# Fitting a minibinder to the helices of an ESAT-6-like protein

The ESAT-6-like protein of Faecalibacterium prausnitzii presents a long helical surface on which leucines, methionines and aromatic rings lie among polar and charged side chains. A partner has to cover the nonpolar groups without stranding the polar ones away from water. Every structure and binding effect described here is inferred by computation, not observed in an experiment.

Target sequence: MAKIKVNVDTLRDNANQVTQQIQALESLNSRLDQLLNQIEGSWTGNASEQYLATMRQHKQKTQAMVKVLETFRDYMQRAAARFEGVDHDGATRIRNS

Starting 80-residue minibinder: EEKIKEILKQFINALKGLLDPNGSEEIMKKLIKLLSKLIKSEDDDDYIELIKEAFEVLKKLVKNRRKEVMETMEKPKKIQ

Co-folded model of the target and the binder:
Amino acid sequence: MAKIKVNVDTLRDNANQVTQQIQALESLNSRLDQLLNQIEGSWTGNASEQYLATMRQHKQKTQAMVKVLETFRDYMQRAAARFEGVDHDGATRIRNS
Amino acid sequence: EEKIKEILKQFINALKGLLDPNGSEEIMKKLIKLLSKLIKSEDDDDYIELIKEAFEVLKKLVKNRRKEVMETMEKPKKIQ
Repeated sequence: MAKIKVNVDTLRDNANQVTQQIQALESLNSRLDQLLNQIEGSWTGNASEQYLATMRQHKQKTQAMVKVLETFRDYMQRAAARFEGVDHDGATRIRNS
Repeated sequence: EEKIKEILKQFINALKGLLDPNGSEEIMKKLIKLLSKLIKSEDDDDYIELIKEAFEVLKKLVKNRRKEVMETMEKPKKIQ
């Protein structure tokens, strides 16, 4: 049994799980947008402006987190491809034990 | 190789831009430390374990982000 296959499977499984986290965050931001639209149309005053500011900050931070997760997923997928050695010119095929 | 290490450096830079002194700063610093170890790692088994540990920390950050957002979304129900 080759460690390369176990490492590749692990990286790709974790990359798939990262996609699930991204999707959850994007869905949450969509729900947040719906709520923002609701509030902007019906609720006014200092309390509502404070909530709107907080929600917009959450949206911004959540989008930044999505970007971090996308970068990590890209890293994991590139690492998996290198362990696999599927590229004939691949630089990682020699590292295996 | 050098491409993988560059992606990790971009990741670390993105995380540094997200640091919030009032938020999940300790968790973010732990993640940055793990990613720095990944850049220096040459052992395939150590490499995989560091990636798994980094992902566990990331999942905690995502969970905390989701919790904070959901709590904010519940506030309008209390007012409305």

Each step mutates the current lead, the best binder so far, and its mutations carry forward only if the prediction improves.

## Step 1: I4→E + P76→K

Binder I4, in helix 1, rests against target Y75 and R82, while P76, in the tail loop, has no steady partner. The predicted verdict is a gain, and both mutations stay. E4 forms a salt bridge with target R82, and K76 lies against target L35, I39, W43 and Y51. Either end of the binder could supply the benefit.

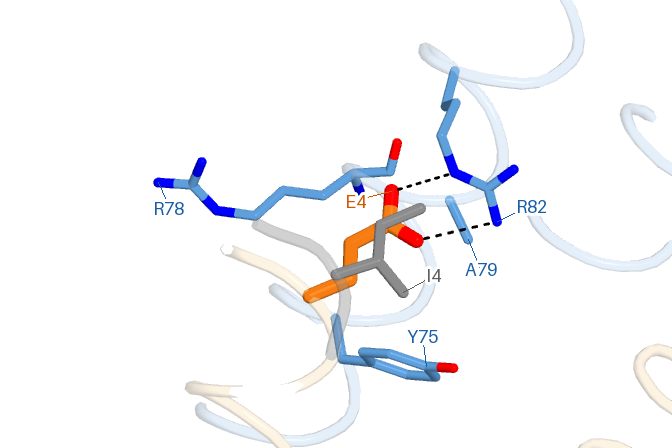
I4→E beside target Y75, R78, A79 and R82, with the old side chain gray, the new one orange and target residues blue. Only one of the repeated predictions is pictured each time, with dashes for its possible hydrogen bonds; the text goes by what most predictions agree on, which may be fewer bonds.

## Step 2: K3→I + F11→I + Y47→E

In helix 1, K3 meets target R78, and F11 covers target V68, T71 and F72. Y47, in helix 3, hydrogen-bonds to target Y75 and touches target A79 and F83. The model reports impaired binding. I3 and I11 lack steady contacts, and E47 keeps only the hydrogen bond, so lost aromatic packing is a plausible cause.

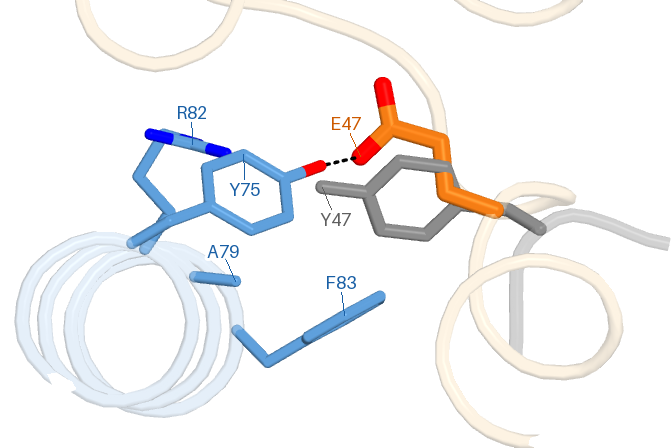
Y47→E beside target Y75, A79, R82 and F83.

## Step 3: I7→Q + D45→E + F55→M

I7, in helix 1, contacts target Y75 and R78, and loop residue D45 pairs with target K3. F55, in helix 3, spans target N14, Q17, V18 and F72. Predicted binding is far down against the current lead. No reliable bound arrangement emerges, so contacts cannot identify the responsible mutation.

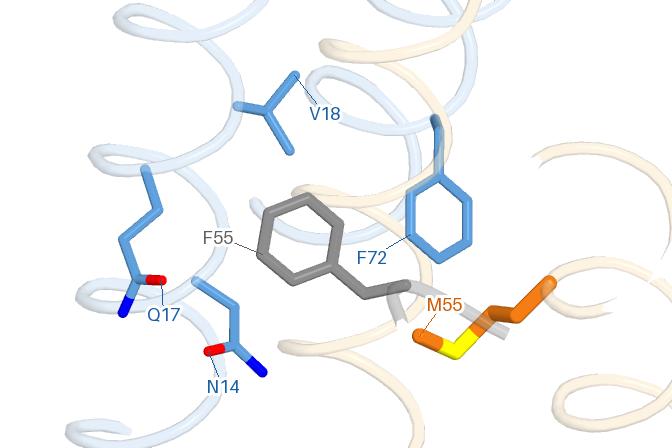
F55→M laid onto the earlier pose, with target N14, Q17, V18 and F72.

## Step 4: Y47→L + V69→Y

Binder Y47 engages target Y75, A79 and F83, while V69, farther along helix 3, sits among target L28, L32 and H58. The computed verdict is a large loss, and the binder's placement becomes uncertain. Leucine cannot supply tyrosine's hydrogen bond, and a ring may crowd the valine's site, but the effects cannot be separated.

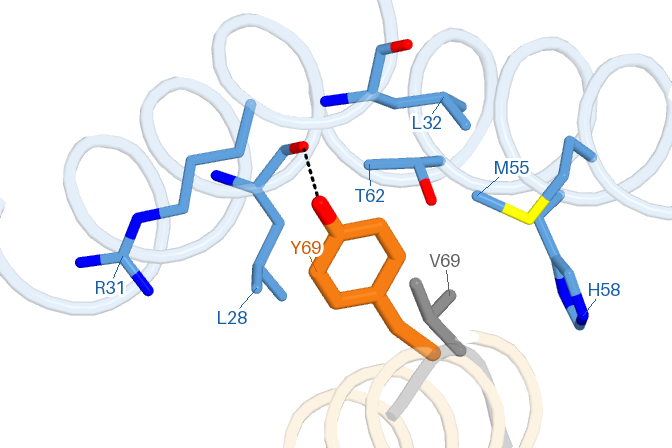
V69→Y beside target L28, R31, L32, M55, H58 and T62.

## Step 5: F11→R + L15→I + K76→Y

Binder F11 covers target V68, T71 and F72, nearby L15 touches target V68, and K76 meets target L35, I39, W43 and Y51. The model shows essentially unaltered binding. R11 hydrogen-bonds to target T71, I15 adds target A64, and Y76 loses target W43. The new contacts may offset those surrendered.

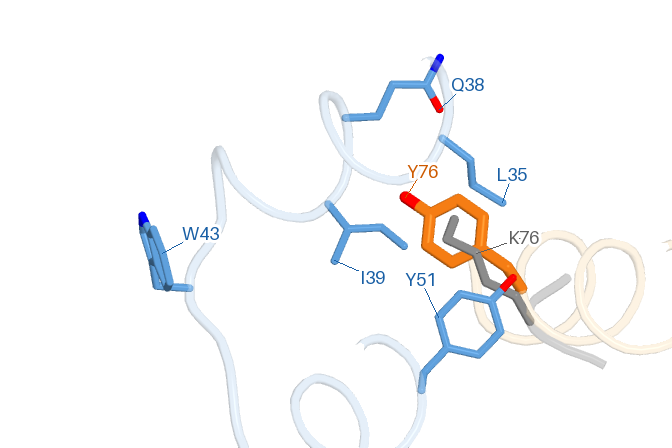
K76→Y beside target L35, Q38, I39, W43 and Y51.

## Step 6: L18→K + F55→L

L18, in helix 1, touches target A64, and F55 lies across target N14, Q17, V18 and F72. Expected binding falls far below the current lead's, with no dependable docking geometry. Burying a lysine could be costly, and leucine may not fill the space left by the ring.

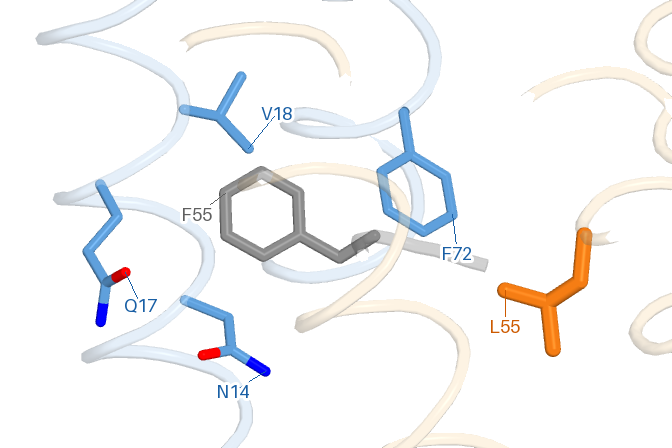
F55→L laid onto the earlier pose, with target N14, Q17, V18 and F72.

## Step 7: R66→I + T72→S

In helix 3, R66 runs along target A24, L25 and L28, and T72 meets target Y51, M55 and H58. The predicted verdict is neutral. I66 retains target L25 and L28, and S72 preserves a hydrogen bond to target H58, suggesting that smaller side chains can do the same work.

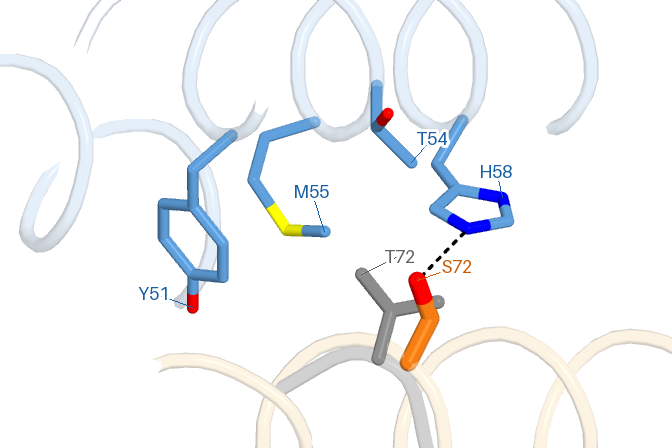
T72→S beside target Y51, T54, M55 and H58.

## Step 8: D44→N + R65→M

Loop residue D44 touches target F83. R65, in helix 3, hydrogen-bonds to target H58 but sits near the like charge of target K61. Modelled binding is about unchanged. N44 keeps its contact, and the new methionine meets target K61 and M65. Relief of repulsion may balance the lost hydrogen bond.

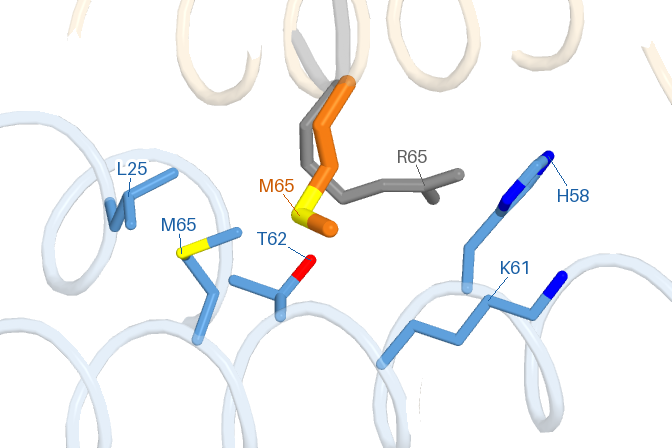
R65→M beside target L25, H58, K61, T62 and M65.

## Step 9: K3→Y + F11→W + I79→M

Binder K3 adjoins target R78, F11 covers target V68, T71 and F72, and tail residue I79 touches target W43. Predicted binding is flat against the current lead. Y3 hydrogen-bonds to target R78, W11 trades target V68 for Y75, and M79 adds target A47. Binder E4 and I7 lose contact with target R78, perhaps cancelling any benefit.

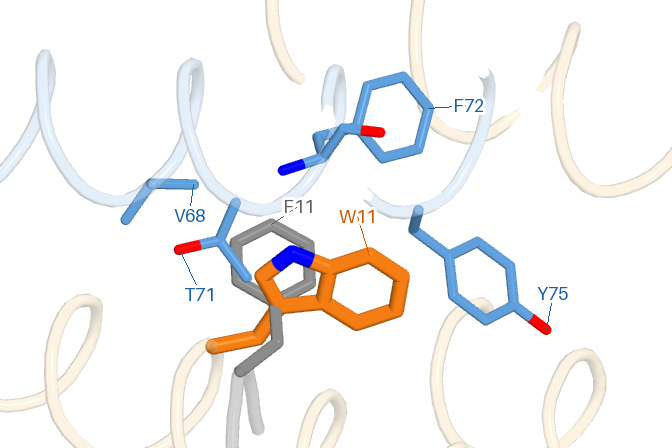
F11→W beside target V68, T71, F72 and Y75.

## Step 10: E1→S + K59→M

Terminal E1 only grazes target R82, and K59, in helix 3, leans on target Q21. The computed verdict is a gain, so both mutations enter the lead. The new residues keep the same partners, leaving the cause unclear. Elsewhere, binder R66 gains a hydrogen bond to target Q21 and F55 reaches target M76, which may reflect better seating.

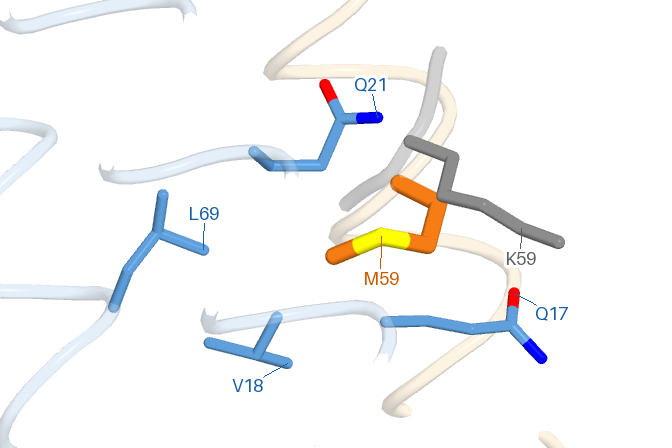
K59→M beside target Q17, V18, Q21 and L69.

## Step 11: I51→L + F55→L + V62→P

Along helix 3, I51 contacts target L11, Y75 and M76; F55 meets target N14, Q17, V18 and M76; and V62 touches target Q21, L25, M65 and L69. The model returns severely impaired binding and no trustworthy complex. Proline probably disrupts the helix, though either leucine may also fit poorly.

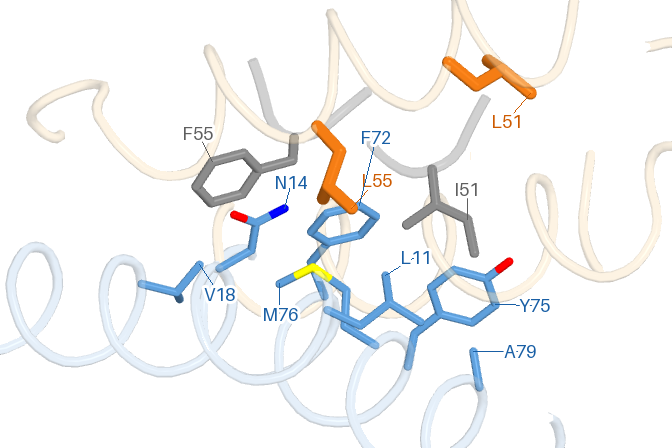
I51→L + F55→L laid onto the earlier pose, with target L11, N14, V18, F72, Y75, M76 and A79.

## Step 12: K3→I + R65→F + K75→G

Binder K3 and R65 lie near the like charges of target R78 and K61, respectively, while tail residue K75 has no steady partner. Predicted binding is up on the current lead, and all three are kept. I3 rests on target R78, F65 settles among target L25, K61, T62 and M65, and G75 stays free. Binder E74 gains a salt bridge with target R31. Reduced repulsion and added packing may both contribute.

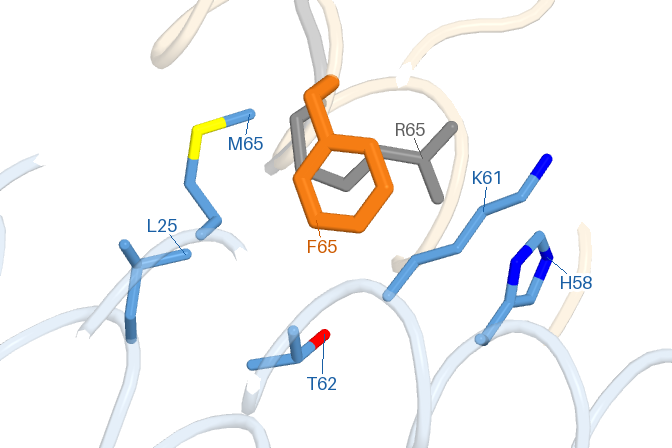
R65→F beside target L25, H58, K61, T62 and M65.

## Step 13: F11→V + A14→G

In helix 1, F11 covers target V68, T71 and F72, and A14 brushes target V68. The predicted verdict is a gain, and the pair carries forward. V11 retains target T71 and F72, while G14 remains marginal. Binder L15 regains target V68 and binder L61 reaches target M65, so reduced bulk may let neighboring residues settle.

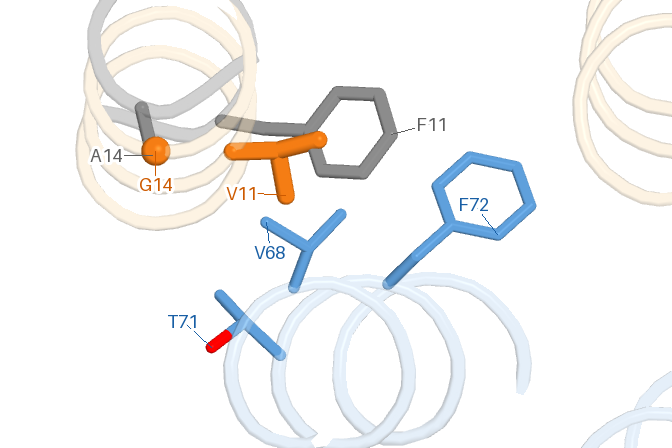
F11→V + A14→G beside target V68, T71 and F72.

## Step 14: D43→P + A54→N

Loop residue D43 skims target R82, and A54, in helix 3, sits against target F72. The model indicates greatly impaired binding. P43 meets target Y75, R78 and A79, N54 has no steady contact, and binder E4 loses its packing against target Y75 and R82. A stiffened loop or an amide at a nonpolar site could shift the binder.

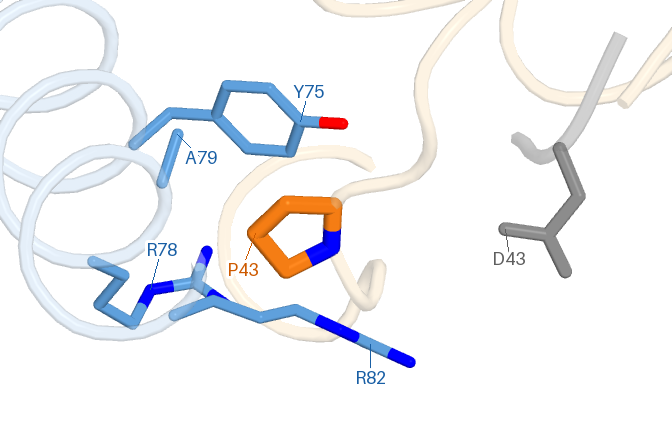
D43→P with target Y75, R78, A79 and R82, the old binder laid onto the new pose.

## Step 15: E4→M + I48→V

Binder E4 forms a salt bridge with target R82, and I48, in helix 3, touches target N7 and F83. Expected binding is level with the current lead. M4 lies along target Y75, R78, A79 and R82, and V48 keeps the isoleucine's partners. Packing can apparently stand in for the salt bridge.

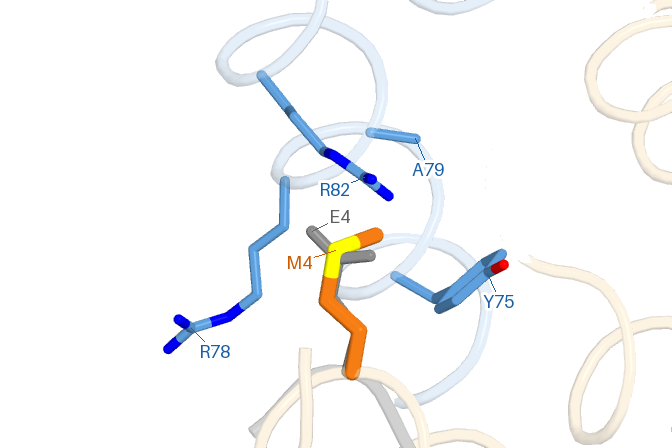
E4→M beside target Y75, R78, A79 and R82.

## Step 16: V11→E + K63→R

Binder V11 contacts target T71 and F72, while K63, in helix 3, scarcely reaches target Q21. The computed verdict is a large loss. E11 leaves target F72 for K67 and hydrogen-bonds to target T71, R63 has no steady partner, and other helix 1 contacts disappear. Glutamate may pull the helix out of position, although the tolerance of arginine in step 5 argues against polarity alone as the cause.

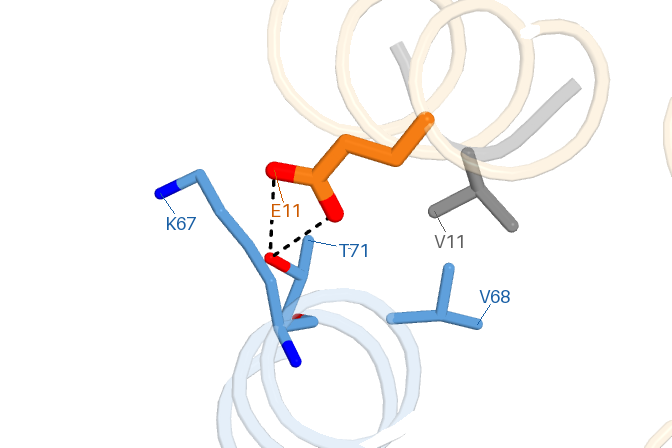
V11→E with target K67, V68 and T71, the old binder laid onto the new pose.

## Step 17: G14→N + F65→A

Binder G14 grazes target V68, and F65 contacts target L25, K61, T62 and M65. The model finds binding about unaltered. N14 remains peripheral and A65 only brushes target M65, while binder L8 gains target F72. The ring therefore seems dispensable, and step 12 may owe more to removing positive charge.

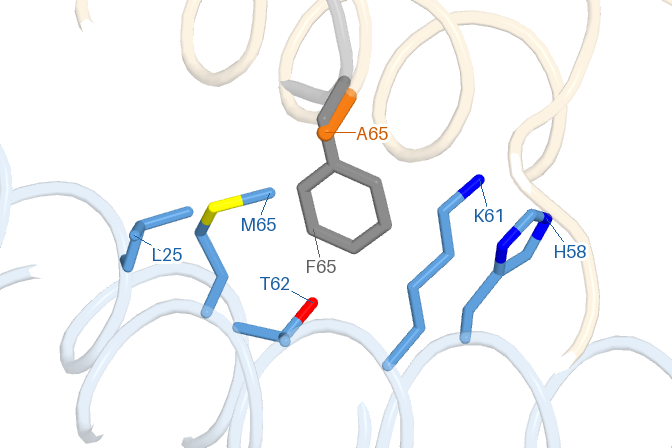
F65→A beside target L25, H58, K61, T62 and M65.

## Step 18: L19→Y + L58→Y

Loop residue L19 lightly touches target K61, and L58, in helix 3, rests on target L69 and F72. Predicted binding is flat against the current lead. Y19 has no steady contact. Y58 adds target M65 as binder L61 and V62 lose it, suggesting that packing is merely redistributed.

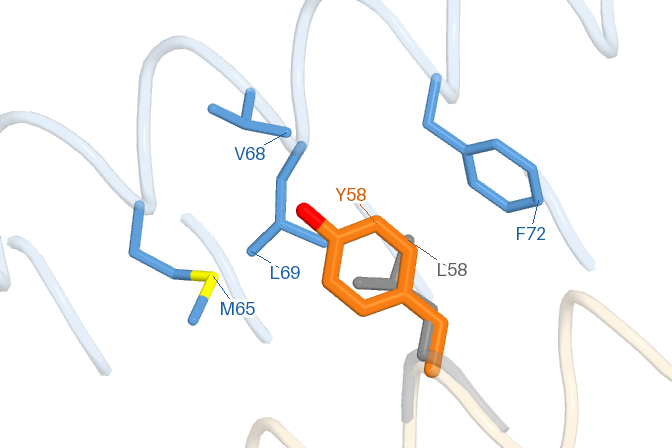
L58→Y beside target M65, V68, L69 and F72.

## The resulting design

The best design is the lead from step 13, predicted to bind far better than the start. It carries E1→S + K3→I + I4→E + F11→V + A14→G + K59→M + R65→F + K75→G + P76→K.

Final sequence: SEIEKEILKQVINGLKGLLDPNGSEEIMKKLIKLLSKLIKSEDDDDYIELIKEAFEVLMKLVKNFRKEVMETMEGKKKIQ

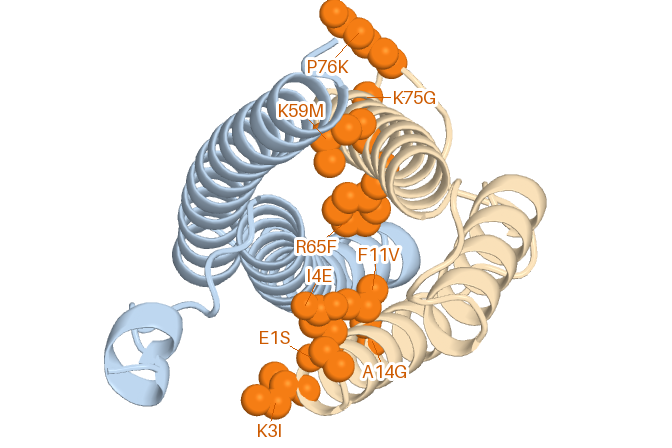
The final complex, with the target pale blue, the binder pale orange and side chains that differ from the start as orange spheres.

## What this target wants from a binder

The predictions favor a long nonpolar face on helix 3. Binder I51, A54, F55, L58, V62 and V69 cover a strip that includes target L11, V18, L25, L28, L69 and F72. Toward its ends, binder Y47 and T72 hydrogen-bond to target Y75 and H58, and serine also serves at position 72.

On helix 1, the favored design places aliphatic residues at 7, 8, 11, 15 and 18, with glutamate or methionine at 4. It has uncharged residues at 3, 59 and 65, and size at 65 appears to matter little.

The predictions argue against replacing binder F55 or Y47, and against glutamate at 11, asparagine at 54, proline at 43 or 62, or tyrosine at 69. Glutamine at 7 and lysine at 18 are also suspect. Each of these preferences is inferred from mutations made in combination.